Side-chain replacements in a nanobody modelled against a phage head-tail adapter protein

The target is a phage head-tail adapter protein, possibly a single domain of it.

Target sequence: MKYDAVIYLITETDGQDDIGNYKPIKMKRKVYANPFTVGRAEFSAAAQKGLKPEYSFQVNTIDYASEEKAEYLGQEYDVYRTQQSGDKTTVYLTKRVANGRN

Starting nanobody, with both chains numbered sequentially: QVQLQESGGGLVQAGGSLRLSCAASGSTSNILAVGWYRQAPGKQRELLASINFKGKLMYADSVKDRFTISRDNAKNTVYLQINSLKPEDTAVYYCNSMTWINEYDVEHYWGQGTQVTVSS

Predicted structure:
């Protein structure tokens, strides 16, 4: 199985200064992944939740730390669902929805 | 670097319960996630449950109704409560940390494992 795609799993962590105050840190790490086509059943299930699947990627389960965001080709996505099967995990990505006025 | 030590395994009758502990030491503030795995003889190591630094949980479908992962930050310890045990749960149970080693890279640290044996 070839892992032809690169994605970055994004972690927002609280860092600490010298007196223990938390500061948000955005970190990302490179992960090789197999791109999968999003199937019709996934489109239907996601649409019922108001989501539009953009991508799905299979990664090795050991490389996944339940990150909630990923970057692919310079664009950020939310991980809205995962599916573990054996030693592989598929992450499903949707565009972030900005909350704002028109 | 992180050191992990599992404990709480043993021999138990079917239907019983155990609480496994994974005590972490070293650079524990850099831990991104802790996971519990098991490996039965002749089988591949499989993920059972994990908890990341934000408290996000993940469970394998095969155990989600019987196993519970939790964390005590004051003790740097992650627990796996394993209930309604069956003989097929017999395995060595390992904890794993995914830990930042710099701004971009993580490493995995494994404990030595704790044996769980479930008798009929």

All structures here are computed, and every effect on binding is a prediction drawn from them rather than a measurement.

The first mutant is p.Met58Thr+p.Val106Glu. The nanobody's Met58, in CDR2, rests on target Tyr64, and its Val106, in CDR3, on target Arg29. Due to these replacements, the predicted interaction is severely undermined, and the starting design remains the template. No reliable bound arrangement emerges. Glutamate might seem a natural partner for arginine, but both replacements sacrifice hydrophobic surface, and their effects cannot be separated.

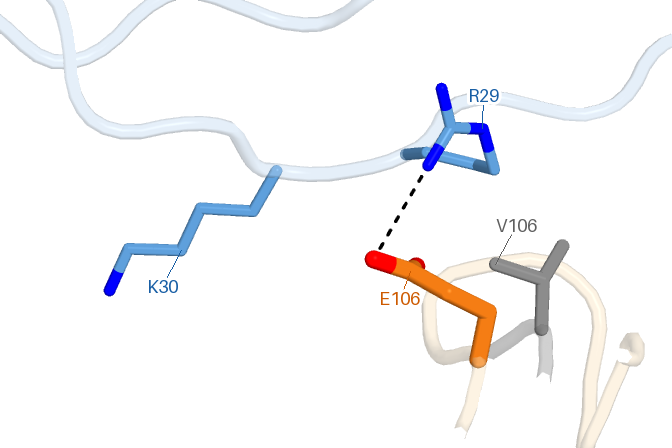
The p.Val106Glu site beside target Arg29 and Lys30, with the old side chain gray, the new one orange and target residues blue, as in all close-ups. The close-ups each come from a single predicted structure, whose polar contacts are dashed; the discussion ignores those that don't recur across predictions.

The replacement p.Phe53Ser removes a CDR2 ring that lies against target Thr11 and Thr13. This variant's affinity is estimated to be higher than that of the template, which it replaces. Ser53 only grazes Thr11, but the nanobody's Leu32 gains contact with target Arg29, and its Lys54 with Thr11. Removing the ring may let neighbouring residues settle closer to this polar strand.

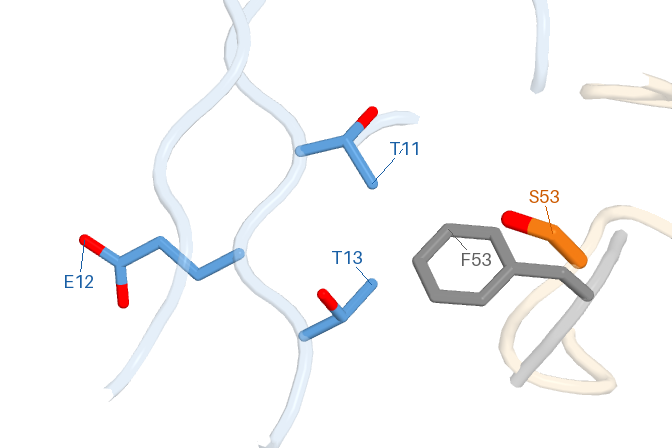
The p.Phe53Ser site with target Thr11, Glu12 and Thr13.

In p.Trp100Asp, aspartate takes the place of a CDR3 indole that covers target Met27 and Arg29. The change seems to hurt predicted binding badly and is dropped. The mutant cannot be placed on the target with confidence. A short, charged side chain probably cannot cover methionine and the aliphatic stem of arginine as a ring does.

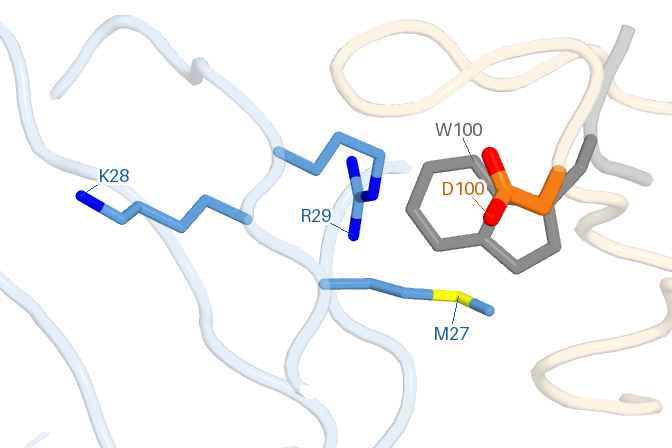
The p.Trp100Asp site with target Met27, Lys28 and Arg29.

The mutant p.Leu32Pro+p.Met98Leu alters CDR1 Leu32, which contacts target Arg29 and Ala65, and CDR3 Met98, which contacts target Asp63 and Ala65. With both in place, the target is predicted to be engaged far worse than by the template, which is kept. The model yields no trustworthy complex. Proline could distort CDR1, and branched leucine may fit poorly where flexible methionine sat; either or both may be responsible.

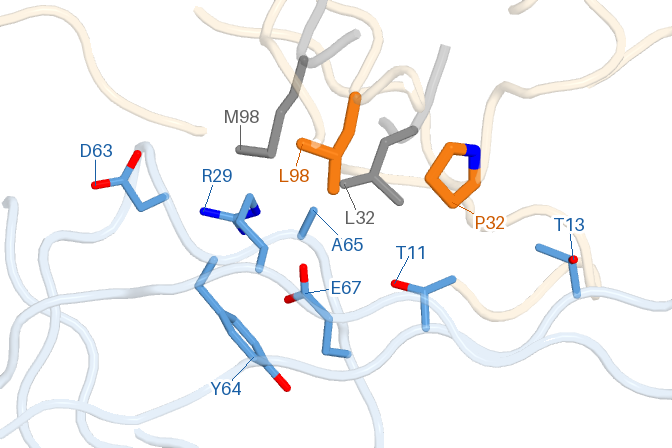
The p.Leu32Pro and p.Met98Leu sites amid target residues including Arg29, Asp63 and Ala65.

The replacement p.Val106Thr exchanges a methyl for a hydroxyl in the CDR3 side chain that leans on target Arg29. Due to this exchange, the modelled interaction is undermined, so valine stays. Thr106 still meets Arg29, and the nanobody's Met98 now reaches it too. The contacts do not explain the loss, although a nonpolar group may better suit the arginine stem.

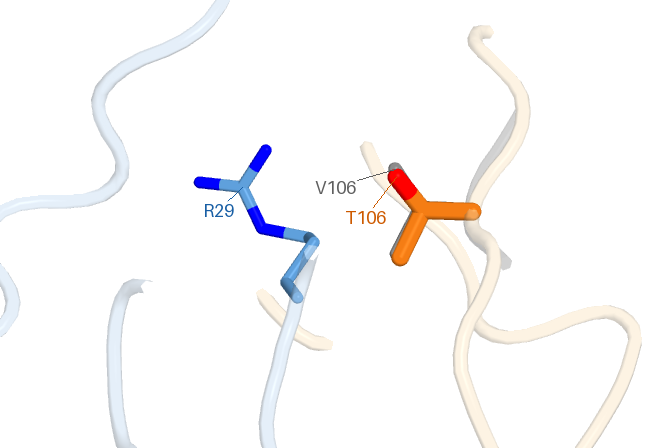
The p.Val106Thr site with target Arg29.

With p.Trp100Phe, a smaller aromatic ring substitutes for the indole over target Met27 and Arg29. Affinity is estimated to be lower than that of the template, and the replacement is set aside. Phe100 touches the same residues, but presumably covers them less fully in this setting.

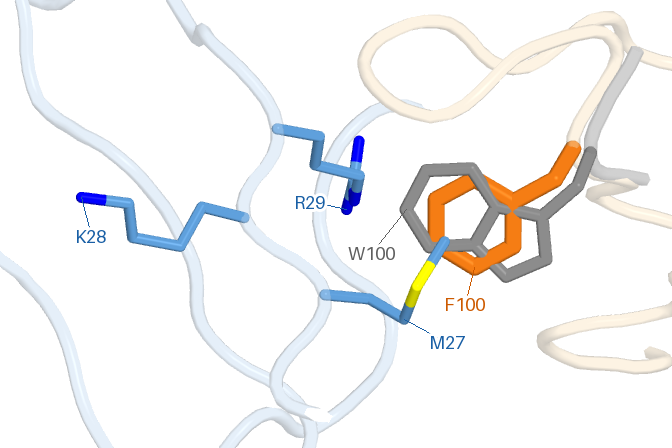
The p.Trp100Phe site with target Met27, Lys28 and Arg29.

The mutant p.Met58His changes a CDR2 methionine that, in the current template, only brushes target Ser66 and Gln84. It seems to help predicted binding and becomes the template. His58 lies against Gln84 and hydrogen bonds to it, while the backbone of framework Leu47 also bonds to that glutamine. The imidazole likely supplies a polar partner that methionine could not.

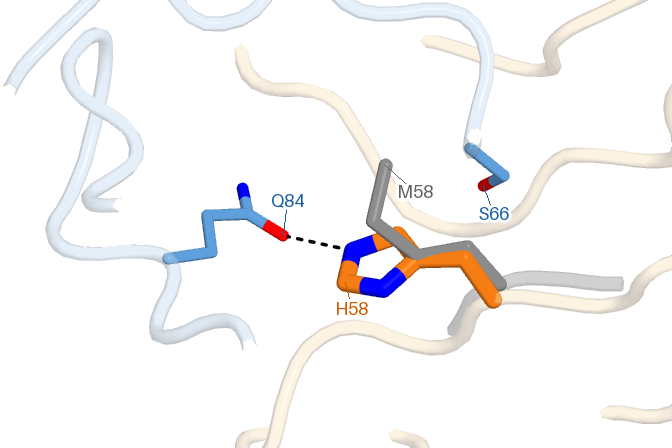
The p.Met58His site with target Ser66 and Gln84.

The replacement p.Glu103Arg reverses the charge of a CDR3 residue in slight contact with target Met27 and Lys28. With it in place, the target is predicted to be engaged about as well as by the template, and glutamate is retained. Arg103 makes equally marginal contact, suggesting that this side chain is too exposed for its charge to matter much.

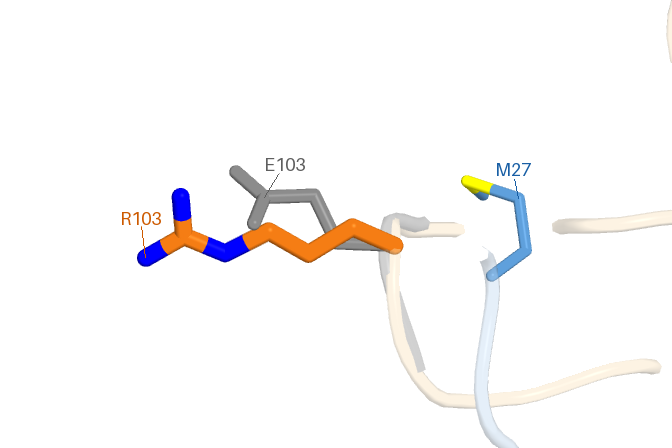
The p.Glu103Arg site with target Met27.

The mutant p.Ser50His+p.Asn102Tyr enlarges CDR2 Ser50, which skims target Ser66, and CDR3 Asn102, which skims target Met27. The predicted interaction is essentially undisturbed, and neither replacement is carried forward. His50 presses on target Ala65 and Ser66 and hydrogen bonds to the latter, whereas Tyr102 finds no lasting partner. The new contacts bring no net gain, perhaps because a cost at either site offsets them.

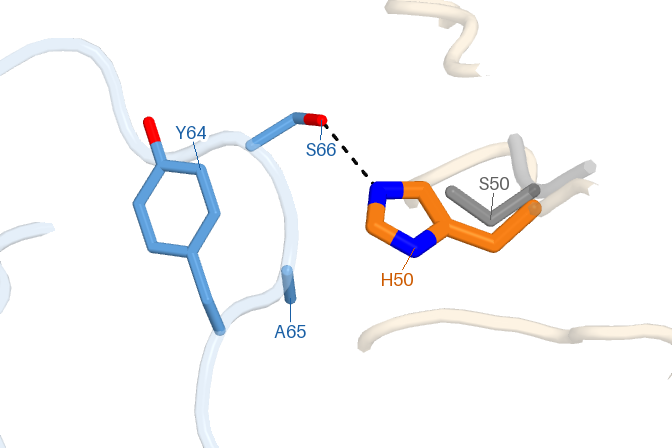
The p.Ser50His site with target Tyr64, Ala65 and Ser66.

In p.Asn52Asp, a carboxylate replaces the CDR2 amide that hydrogen bonds to the backbone of target Ala65 and Ser66. Affinity is estimated to be far lower than that of the template, which stands. No dependable binding mode is found. Aspartate keeps the shape of asparagine but cannot donate a hydrogen bond, and its charge may be unwelcome near target Glu67 and Glu68.

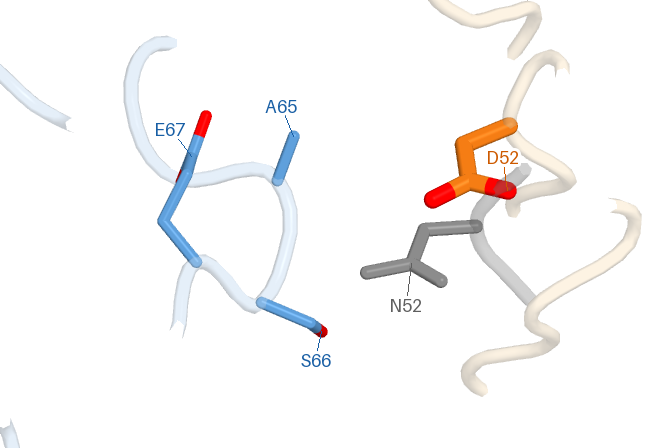
The p.Asn52Asp site with target Ala65, Ser66 and Glu67.

The replacement p.Ala33Phe puts a ring on a CDR1 residue that sits against target Ala65. It seems not to matter for predicted binding, and the template is unchanged. Phe33 keeps the Ala65 contact. The nanobody's Tyr37 now meets target Ile62 and its Met98 meets target Tyr64, while its Leu32 leaves target Arg29. These gains and losses may roughly cancel.

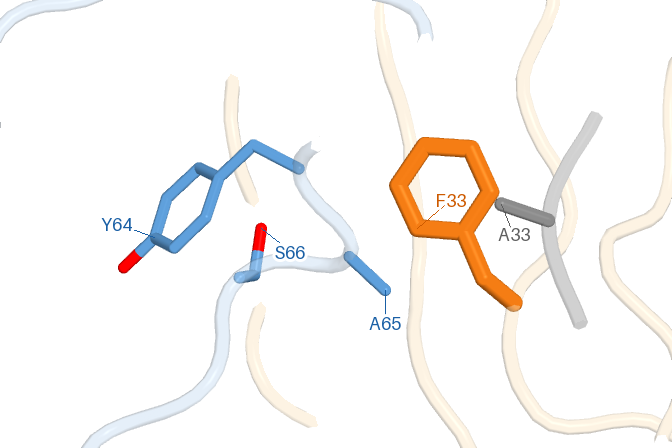
The p.Ala33Phe site with target Tyr64, Ala65 and Ser66.

The mutant p.Lys56Trp+p.His108Asn alters CDR2 Lys56, which touches target Ser66 and forms a salt bridge with Glu68, and CDR3 His108, which lies on target Ile62 and hydrogen bonds to its backbone. With both in place, the target is predicted to be engaged far worse, and the pair is discarded. The bound geometry becomes uncertain. Tryptophan cannot form the salt bridge and asparagine offers less surface than histidine, but the share of each is unknown.

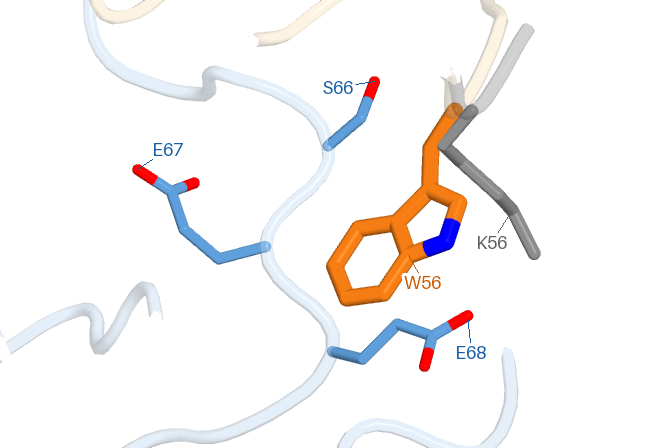
The p.Lys56Trp site with target Ser66, Glu67 and Glu68.

The replacement p.Asn52Tyr introduces a phenol where the CDR2 amide bonds to the backbone of target Ala65 and Ser66. Due to this change, the predicted interaction is greatly undermined, and asparagine stays. The model settles on no credible complex. Tyrosine can donate a hydrogen bond, but its hydroxyl probably reaches too far and its ring may crowd the target loop.

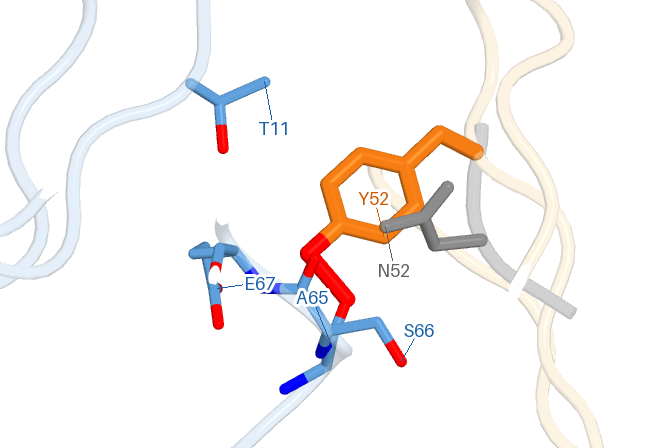
The p.Asn52Tyr site with target Thr11, Ala65, Ser66 and Glu67.

The mutant p.Ala33Lys+p.Tyr104Ser changes CDR1 Ala33, against target Ala65, and CDR3 Tyr104, at the fringe of target Lys28 and Arg29. Its affinity is estimated to be close to that of the template, which is retained. Lys33 keeps the Ala65 contact and hydrogen bonds to the backbone of target Tyr64, but the nanobody's His108 loses its bond to target Ile62. Ser104 remains peripheral. One hydrogen bond may simply have been traded for another.

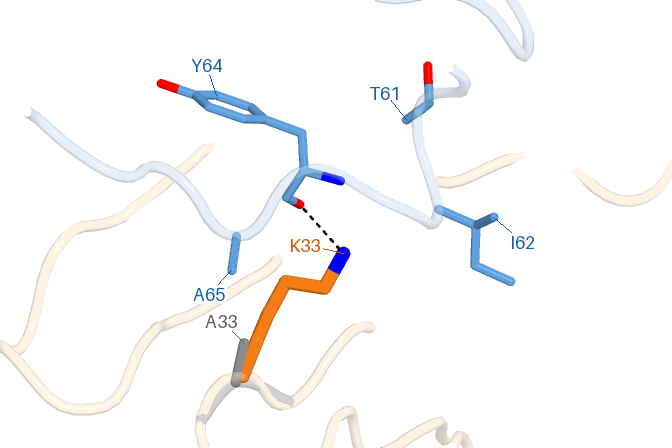
The p.Ala33Lys site with target Thr61, Ile62, Tyr64 and Ala65.

In p.Asn52Thr, a small hydroxyl-bearing residue replaces the CDR2 asparagine bonded to the backbone of target Ala65 and Ser66. This seems to hurt predicted binding greatly and is not kept. Thr52 hardly reaches either residue, and the nanobody's Leu32 loses target Thr11 and Arg29. Taken with the aspartate and tyrosine mutants, this suggests that the site needs both the reach and the hydrogen-bonding pattern of asparagine.

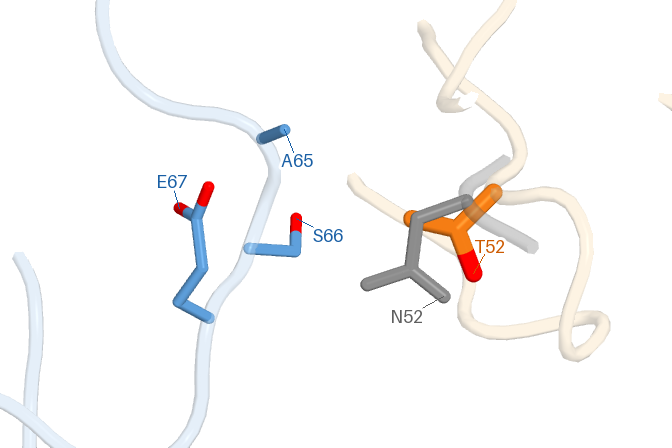
The p.Asn52Thr site with target Ala65, Ser66 and Glu67.

The mutant p.Ala33Phe+p.Trp100Phe combines replacements at CDR1 Ala33, against target Ala65, and CDR3 Trp100, over target Met27 and Arg29. With both in place, the target is predicted to be engaged better than by the template, and this mutant succeeds it. Phe33 stays on Ala65, while Phe100 now lies on target Thr13, Ile25 and Met27. In CDR1, Leu32 moves from target Thr11 and Arg29 to Thr13, Ser29 hydrogen bonds to target Gln16, and Asn30 bonds to that residue's backbone. Separately, Phe33 is neutral and Phe100 unfavourable, the latter in a template without His58. The rings may together permit a shifted fit that brings CDR1 to Gln16.

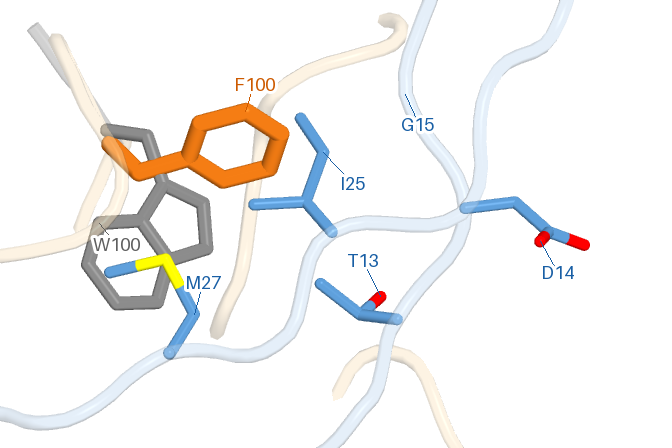
The p.Trp100Phe site, with the old binder laid onto the new pose, beside target Thr13, Asp14, Gly15, Ile25 and Met27.

The best design overall is therefore p.Ala33Phe+p.Phe53Ser+p.Met58His+p.Trp100Phe. It is predicted to bind far better than the starting nanobody, with a confidently modelled interface.

Final sequence: QVQLQESGGGLVQAGGSLRLSCAASGSTSNILFVGWYRQAPGKQRELLASINSKGKLHYADSVKDRFTISRDNAKNTVYLQINSLKPEDTAVYYCNSMTFINEYDVEHYWGQGTQVTVSS

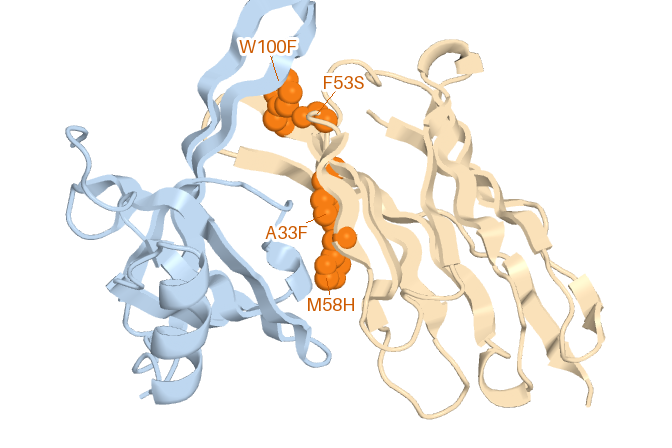
The whole final complex, with the target pale blue, the nanobody pale orange and side chains that differ from the start as orange spheres.

The predictions favor a binder that grips the target's Ala65–Ser66 backbone with asparagine at position 52, the clearest requirement found. They also favor an aromatic ring at 100 against target Met27, with phenylalanine preferred over tryptophan only alongside Phe33, and nonpolar valine at 106 against target Arg29. At the polar margins, they favor a small residue such as serine at 53, which in the final model hydrogen bonds to target Thr13, and histidine at 58 to pair with target Gln84.

The modelled interface also rests on the nanobody's Leu32 and Met98 around target Ala65, its Lys56 at target Glu68, and its Tyr37, His108 and Trp110 on target Ile62. These are sensibly preserved, although none is tested alone. The side chains at 102 to 104 appear to offer little leverage. The predictions argue against aspartate, tyrosine or threonine at 52, against acidic or polar replacements for the hydrophobic cover at 100 and 106, and against assuming that an added contact will by itself improve the fit.